Biochemist: This site on a DUF1687-domain-containing protein from Sordariomycetes asks a binder to hold a loop mixing aromatic and basic side chains while also meeting helices and strands that carry charges of their own. Our binder is a 94-residue helical minibinder.

The target: MFRFHKPMDIITLFHKAASPASMRVAAVLRQASAAASEADSRRPEFKLEVTEEAPTADQFHTILAYAGTAHIPSIIKGATTEKDALKKFQENVGSFERPVVVDWNNGKVHAGDSESEILKMLGALPKEA

The starting design: SEEERLKRRLKDEFVEMIRYLINRIRAGGKADFLLDEAKELEREVAKDPFKAKEVAEKGFEKLIEMIKEKAKRNEKLREVLDLIKSMLEDVRSR

In silico complex, binder last:
């Protein structure tokens, strides 16, 4: 009997190629993705999506919900509340600070270039059932 | 009853399946026109374990019709279409 199997979880990097910090984050994620795909890997596989497009309204709202109030200023420069961040983003999509790494399936966000936080996020991904 | 427990388990699996679909659509950013319908489907499937299979089948069929033509020329949309078809096949098999 055929049953639905979950595809790999998606991790998105909202990237800015002109940013050295964003380039370092991309390199960390690409190396982690390649390592996770190898035979006998102990880390869960994931599909890496790298984009320079601004998040959609739904994506942005989700990112804020995942990040929580304390981390809003890292996502939208000058914003301290979710409502203010939504308004600033609607007025100027350029206010969205990159890089931002999102794990959509596990509800995790990292806004910044901390390799240790990114690797911690990747290690917490659900293993295959 | 045992039947009620089975129906609740299946309903929970269908809800999880739809939540995964919503997150996959969200991650891609190209199929946002499906989001409202998919979120409604999640709510509708959750309402009644004894109707969950029928509601899920009809909902996935509707989502397929909404994306079908757009997916012909867009690889990311085709990936979403294929996922929905796979989910529908799974639901039908239960």
């Amino acid at each position: 009997m055929f049953r639905f199997h979950k595809p790999m979880d998606i991790i998105t990097l909202f990237h800015k190629a002109a940013s050295p910090a964003s380039m370092r984050v991309a390199a960390v994620l690409r190396q982690a993705s390649a390592a996770a795909s190898e035979a006998d890997s102990r880390r869960p596989e994931f599909k890496l999506e790298v984009t320079e497009e601004a998040p959609t309204a739904d994506q942005f709202h989700t990112i804020l919900a995942y990040a929580g109030t304390a981390h809003i200023p890292s996502i939208i420069k000058g914003a301290t509340t979710e409502k203010d961040a939504l308004k600033k983003f609607q007025e100027n999509v350029g206010s969205f600070e990159r890089p931002v790494v999102v794990d959509w399936n596990n509800g995790k966000v990292h806004a910044g270039d901390s390799e240790s936080e990114i690797l911690k996020m990747l290690g917490a991904l659900p293993k295959e059932a | 009853s045992e039947e009620e427990r089975l129906k609740r388990r299946l309903k929970d699996e269908f809800v999880e399946m739809i939540r995964y679909l919503i997150n996959r659509i969200r991650a891609g950013g190209k199929a946002d026109f499906l989001l409202d319908e998919a979120k409604e489907l999640e709510r509708e499937v959750a309402k009644d374990p004894f109707k969950a299979k029928e509601v899920a089948e009809k909902g996935f069929e509707k989502l397929i019709e909404m994306i079908k033509e757009k997916a012909k020329r867009n690889e990311k949309l085709r990936e979403v279409l294929d996922l929905i078809k796979s989910m529908l096949e799974d639901v039908r098999s239960r």

Structural biologist: All structures and binding changes here are computed, not measured. Edits are always in the binder, and the residues they contact are the target's.

Biochemist: The first design has Tyr20His and Arg94Tyr. Tyr20 packs against target Phe4, Lys6 and Pro7; Arg94 lies against the like-charged Arg3. Predict the consequence for engagement.

Structural biologist: Probably no change. His20 keeps Pro7 and hydrogen-bonds to Asn105 and the Met8 backbone, while Tyr94 meets Arg3 without repulsion. Polar gains may offset lost packing.

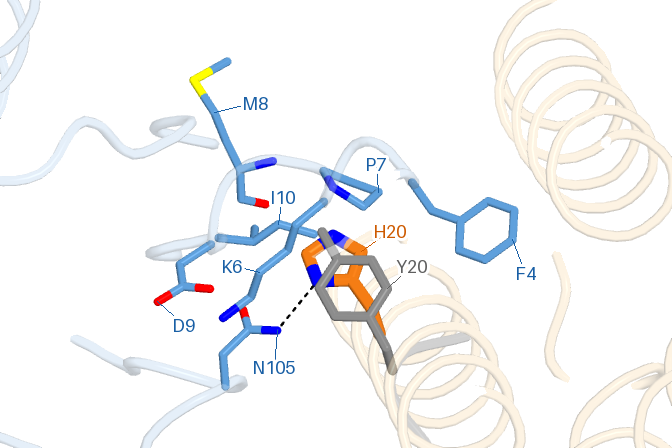
Tyr20His near target Phe4, Pro7, Met8 and Asn105, with the old side chain gray, the new one orange and target residues blue. Only one of the repeated predictions is pictured each time, with dashes for its possible hydrogen bonds; the text goes by what most predictions agree on, which may be fewer bonds.

Biochemist: Ala27, in helix 1, sits against target Ile10 and Trp104. What does Ala27Arg do to affinity?

Structural biologist: It is predicted to lower it sharply, and no reliable pose emerges. A long, charged chain probably cannot fit where a methyl group meets two hydrophobic residues.

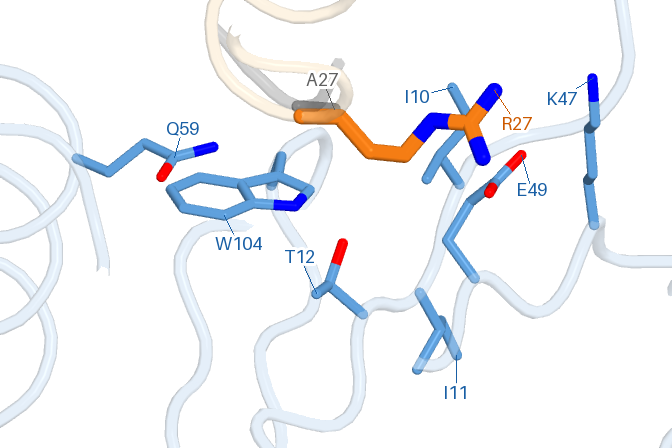
Ala27Arg laid onto the earlier pose, near target Ile10 and Trp104.

Biochemist: Leu6 has no lasting target contact. Does Leu6Arg outperform the running best?

Structural biologist: No, predicted binding is on par. Arg6 also stays clear of the target, which presumably explains the tolerance.

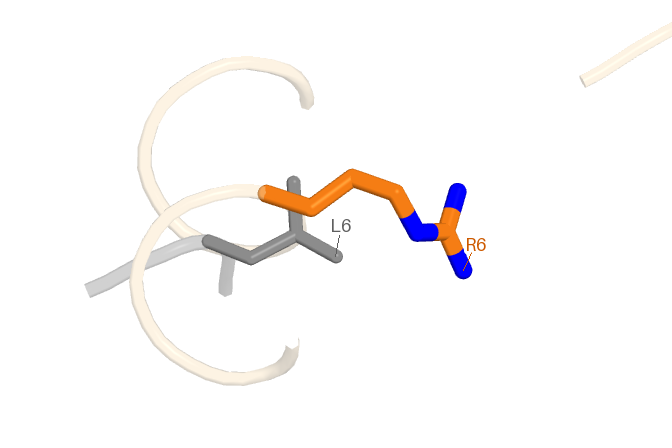
Leu6Arg, with no target residue close enough to draw.

Biochemist: Gly29, in the loop after helix 1, grazes target Thr56 and Gln59. Should Gly29Pro keep, gain or lose binding?

Structural biologist: It is likely to gain, and becomes the running best. Proline only grazes the same residues, though binder Asn23 now meets Asn105 and Arg26 packs against Asp58. Proline restricts the backbone, so it may steady the loop.

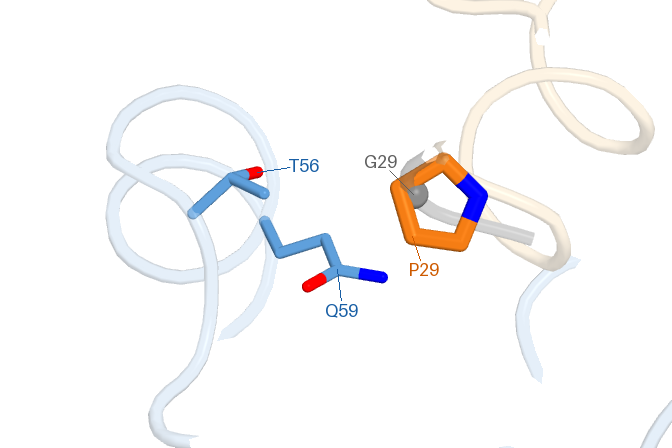
Gly29Pro beside target Thr56 and Gln59.

Biochemist: Is Leu6Arg with Met17Gln expected to increase affinity? Leu6 is off the interface, and Met17 rests on target Phe4.

Structural biologist: No change is expected. Gln17 still covers Phe4, suggesting that a polar chain of similar length can serve here.

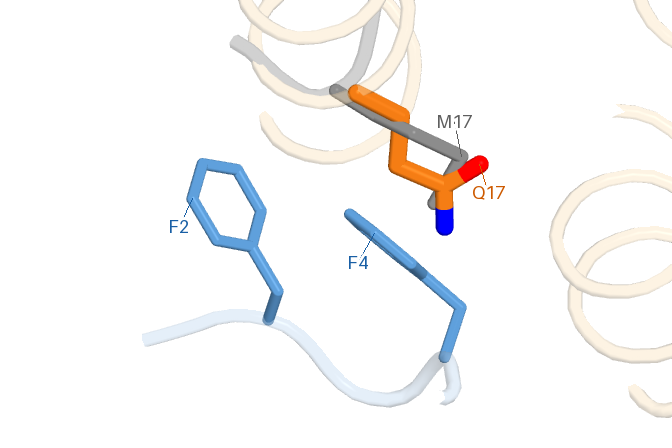
Met17Gln near target Phe2 and Phe4.

Biochemist: Asn23 lies against target Trp104 and Asn105, while Val80 has no stable partner. What follows from Asn23Arg with Val80Leu?

Structural biologist: Probably unchanged engagement. Arg23 gives up Trp104 but hydrogen-bonds to the Asn105 backbone, apparently an even trade. Leu80 stays off the target.

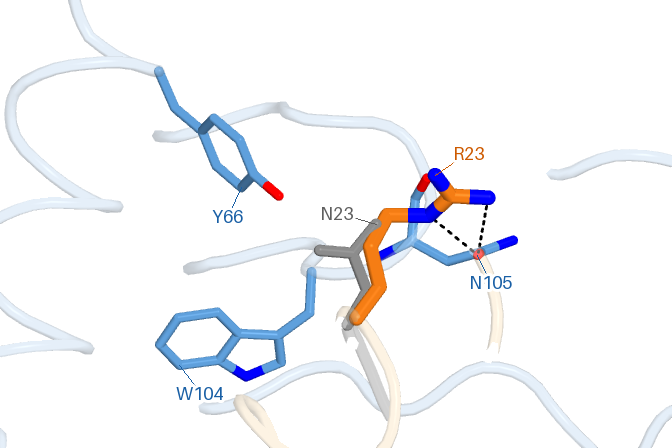
Asn23Arg near target Tyr66, Trp104 and Asn105.

Biochemist: Neither Leu6 nor the loop residue Gly28 holds a target contact. What do Leu6Arg and Gly28Arg do to affinity?

Structural biologist: They are predicted to raise it, and both join Pro29 in the running best. Arg28 forms a salt bridge with Glu49 on a target strand, despite the positive Lys47 nearby. Since Leu6Arg alone was neutral, that bridge is the likelier cause.

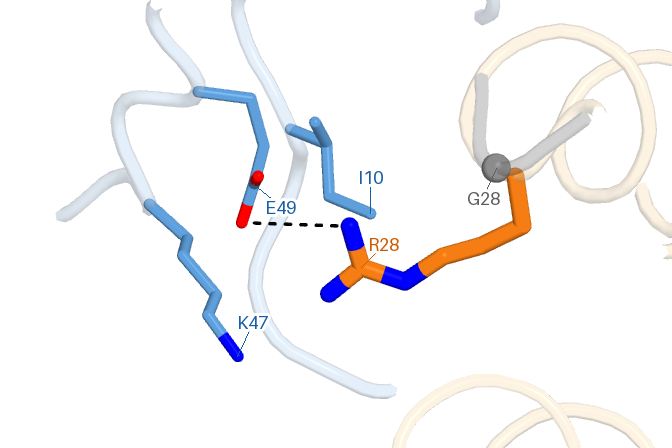
Gly28Arg near target Ile10, Lys47 and Glu49.

Biochemist: Leu35, in helix 2, packs against target Asp58; Lys76, in helix 4, pairs with Glu49. Does Leu35Asn with Lys76Met beat the running best?

Structural biologist: No, it is predicted to fall far behind. Both new residues only brush their partners. Asparagine offers less nonpolar surface and methionine cannot form a salt bridge, so either could be responsible.

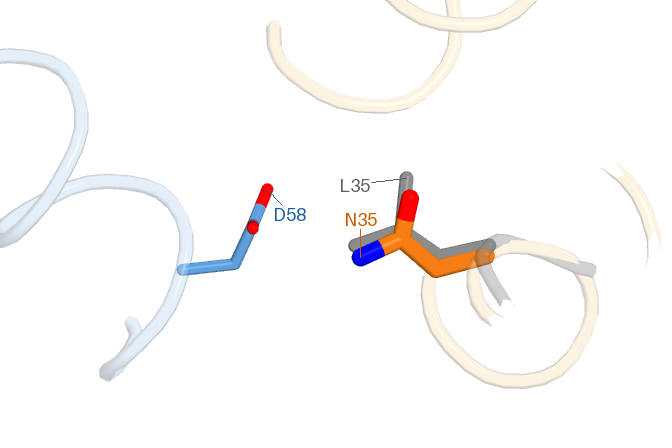
Leu35Asn beside target Asp58.

Biochemist: Glu13 skims target Met1 and Phe2, and Met17 now covers Phe2 and Phe4. Do Glu13Thr and Met17Glu keep, gain or lose binding?

Structural biologist: They likely keep it. Thr13 loses touch, but Glu17 lies against both rings. As with glutamine, the side chain's methylene groups may supply enough packing.

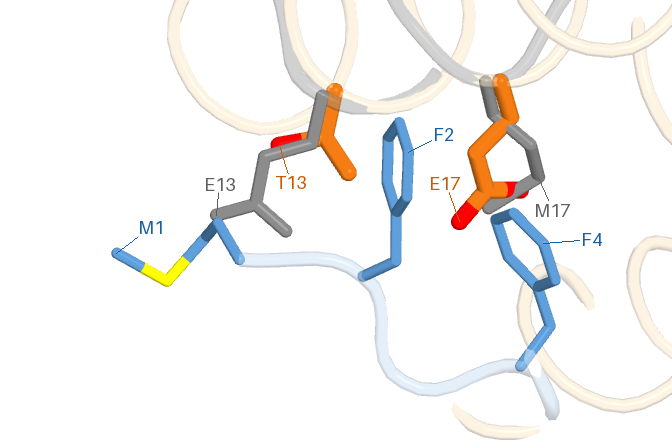
Met17Glu and Glu13Thr near target Met1, Phe2 and Phe4.

Biochemist: Glu16 rests against target Phe2. Should Glu16Ile increase affinity?

Structural biologist: No, it is expected to hold steady. Isoleucine meets the same ring, and binder Glu13 joins it. Extra hydrophobicity seems to earn little here.

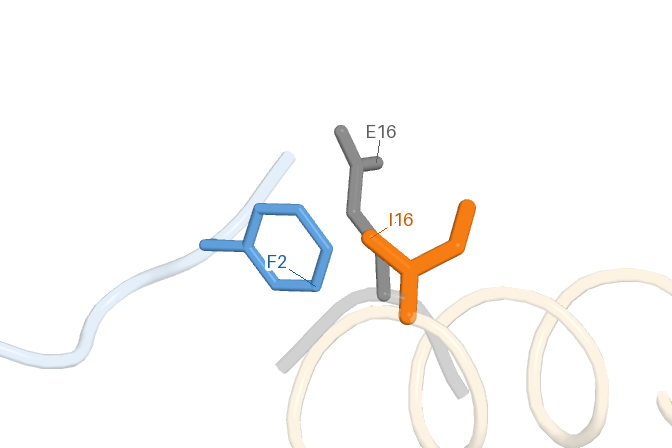
Glu16Ile beside target Phe2.

Biochemist: Arg28 pairs with target Glu49, and Leu83 in helix 4 packs against Phe4 and Pro7. What do you predict for Arg28Asn with Leu83Trp?

Structural biologist: Probably much weaker engagement. Asn28 loses the bridge, and binder Ser93 loses its hydrogen bonds to Arg3. Trp83 keeps both partners, but its bulk may displace the target's loop. The two effects cannot be separated.

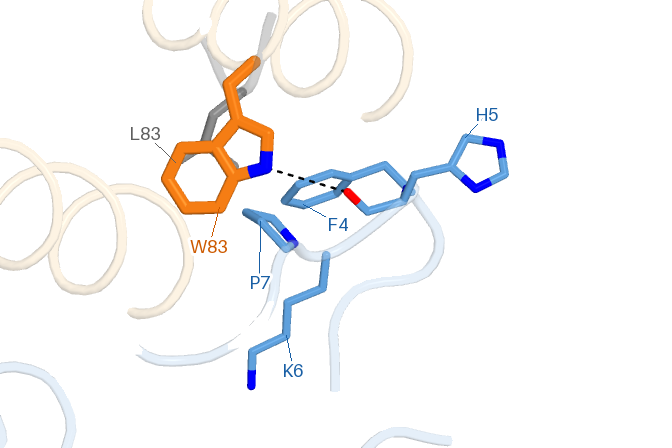
Leu83Trp near target Phe4, His5, Lys6 and Pro7.

Biochemist: Asn23 now also hydrogen-bonds to target Tyr66. Arg26 forms a salt bridge with Asp58, hydrogen-bonds to Thr62 and, through its backbone, Gln59, and lies against Trp104. What do Asn23Trp and Arg26Tyr do to affinity?

Structural biologist: They lower predicted affinity greatly, leaving no dependable pose. Tyrosine cannot supply the charge that Asp58 pairs with, and two large rings may crowd this patch.

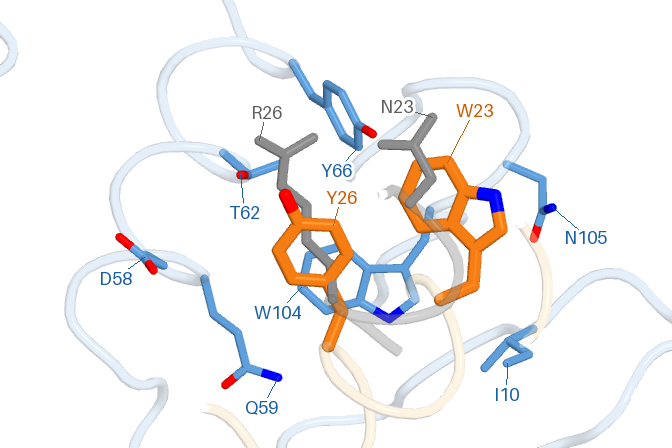
Arg26Tyr and Asn23Trp near target Asp58, Thr62, Tyr66 and Trp104.

Biochemist: Arg24 packs against target Pro7 and Ile10 and hydrogen-bonds to the Met8 backbone; Ala27 meets Ile10 and Trp104. Does Arg24Tyr with Ala27Leu outperform the running best?

Structural biologist: No, it is predicted to do far worse, with no trustworthy placement. Leucine, like arginine earlier, may be too large at 27, though Tyr24 could also contribute.

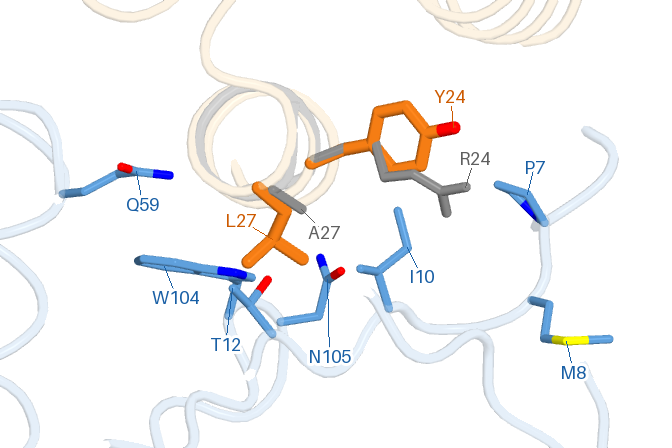
Arg24Tyr and Ala27Leu laid onto the earlier pose, near target Pro7, Met8, Ile10 and Trp104.

Biochemist: Asn23 contacts target Tyr66, Trp104 and Asn105, and Arg28 pairs with Glu49. Will Asn23Pro with Arg28Trp keep, gain or lose binding?

Structural biologist: It likely loses binding. Pro23 retains the packing but not the Tyr66 hydrogen bond, and Trp28 merely brushes Gln59. The missing salt bridge and proline's strain on helix 1 are both plausible costs.

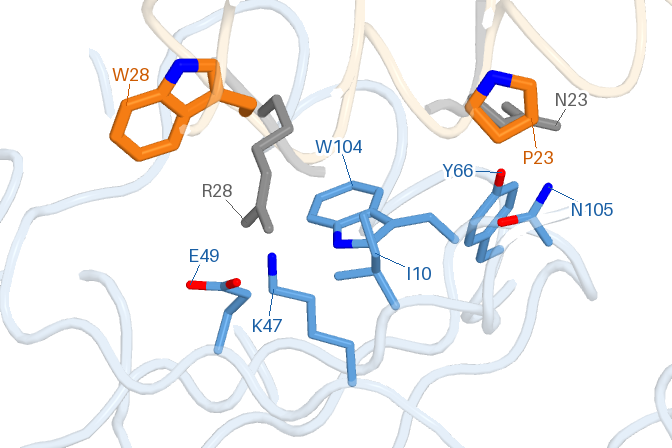
Arg28Trp and Asn23Pro near target Lys47, Glu49, Tyr66 and Trp104.

Biochemist: Arg24 holds the target's Met8 backbone, and Arg26 holds Asp58 and Thr62. Are Arg24Lys and Arg26Lys expected to increase affinity?

Structural biologist: No, a large decrease is expected. Lys24 keeps its predecessor's contacts, but Lys26 loses the salt bridge and the Thr62 hydrogen bond. Binder Lys39 also lets go of Asp58, while binder Asp32 approaches that like charge. This suggests position 26 needs arginine's reach and branched hydrogen-bonding group, although neither edit is isolated.

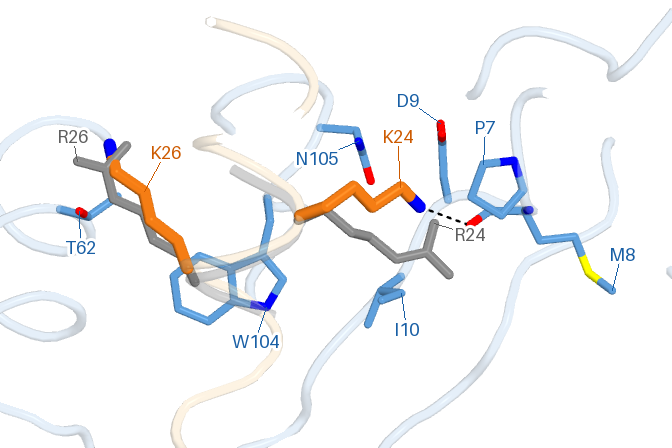
Arg26Lys and Arg24Lys near target Pro7, Met8, Thr62 and Trp104.

Biochemist: Glu16 touches target Phe2, and Arg26 pairs with Asp58. Predict the effect of Glu16Lys with Arg26Ser.

Structural biologist: Probably far weaker engagement. Lys16 hardly reaches Phe2. Ser26 still meets Thr62 and Trp104, but Asp58 loses its bridges to binder positions 26 and 39 and faces binder Asp32. That uncompensated negative charge is a likely penalty.

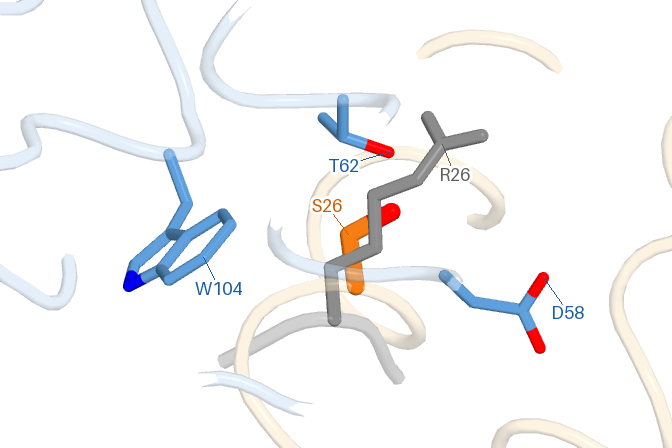
Arg26Ser near target Asp58, Thr62 and Trp104.

Biochemist: Ala27 sits against target Ile10 and Trp104, next to Arg28 and its bridge to Glu49. What do Ala27Val and Arg28Pro do to affinity?

Structural biologist: Predicted affinity drops steeply. Val27 keeps both partners, but Pro28 contacts nothing steadily, and binder Tyr20 and Asn23 leave Asn105. Beyond the lost bridge, valine may wedge helix 1 away, or proline may distort its end.

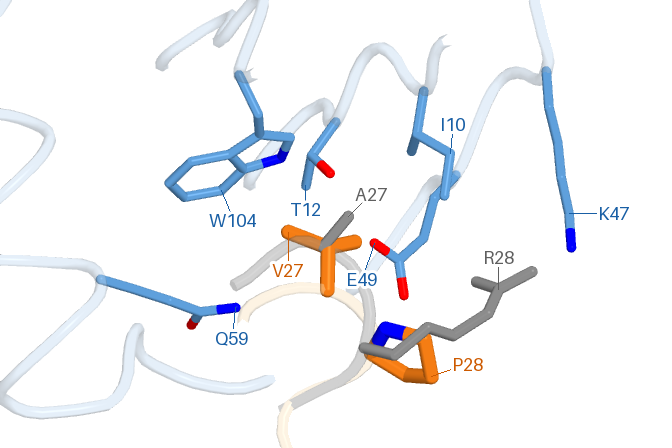
Ala27Val and Arg28Pro near target Ile10, Glu49 and Trp104.

Biochemist: Met17 covers target Phe2 and Phe4, and Arg26 engages Asp58 and Thr62. Does Met17Tyr with Arg26Ser surpass the running best?

Structural biologist: No, its predicted binding is far poorer. Tyr17 keeps both rings, while Ser26 loses Asp58 and Thr62, and binder Asp32 again nears Asp58. Position 17 has tolerated other edits, so suspicion falls on Ser26.

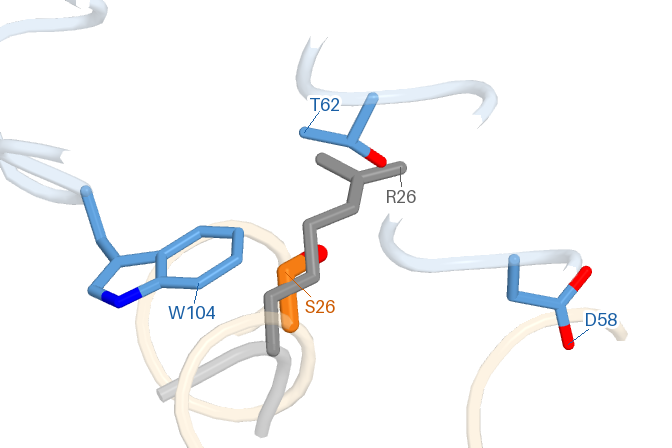
Arg26Ser with target Asp58, Thr62 and Trp104.

Biochemist: Lys39 pairs with target Asp58. Ser86 touches Phe4 and hydrogen-bonds to the His5 backbone. Do Lys39Gln and Ser86Asn keep, gain or lose binding?

Structural biologist: They likely lose it. Gln39 leaves the target, and Asn86 keeps Phe4 without the hydrogen bond. Binder Asp90 also releases the Phe4 backbone. Losses at either patch could account for the decline.

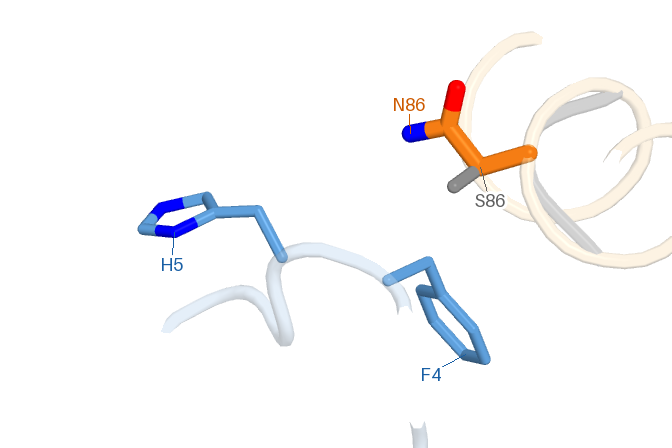
Ser86Asn near target Phe4 and His5.

Biochemist: Which design is best overall?

Structural biologist: The one carrying Leu6Arg, Gly28Arg and Gly29Pro. It is predicted to bind far better than the start, with a confidently modelled interface.

Its sequence: SEEERRKRRLKDEFVEMIRYLINRIRARPKADFLLDEAKELEREVAKDPFKAKEVAEKGFEKLIEMIKEKAKRNEKLREVLDLIKSMLEDVRSR

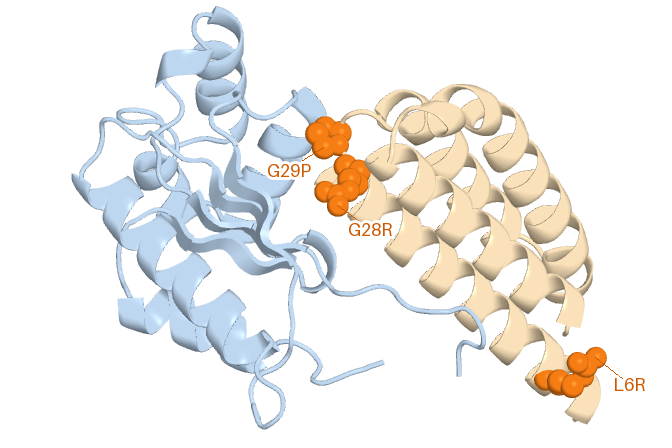
The final complex, with the target pale blue, the binder pale orange and side chains that differ from the start as orange spheres.

Biochemist: What does this target want from a binder?

Structural biologist: The predictions favor positive partners for its acidic residues: binder Arg26 and Lys39 at target Asp58, and binder Arg28 and Lys76 at target Glu49. They also favor a small Ala27 against target Ile10 and Trp104, and proline at loop position 29.

The target's N-terminal loop is held by binder Tyr20, Arg24, Leu83, Ser86, Met87 and Asp90, through packing around Phe4 and Pro7 and hydrogen bonds to its backbone. Binder positions 6, 16 and 17 appear more forgiving.

Avoid enlarging Ala27, replacing Arg26 even with lysine, removing the charge at 28, or leaving target Asp58 facing an unpaired acid. Most of these warnings rest on paired edits, so individual contributions remain inferred.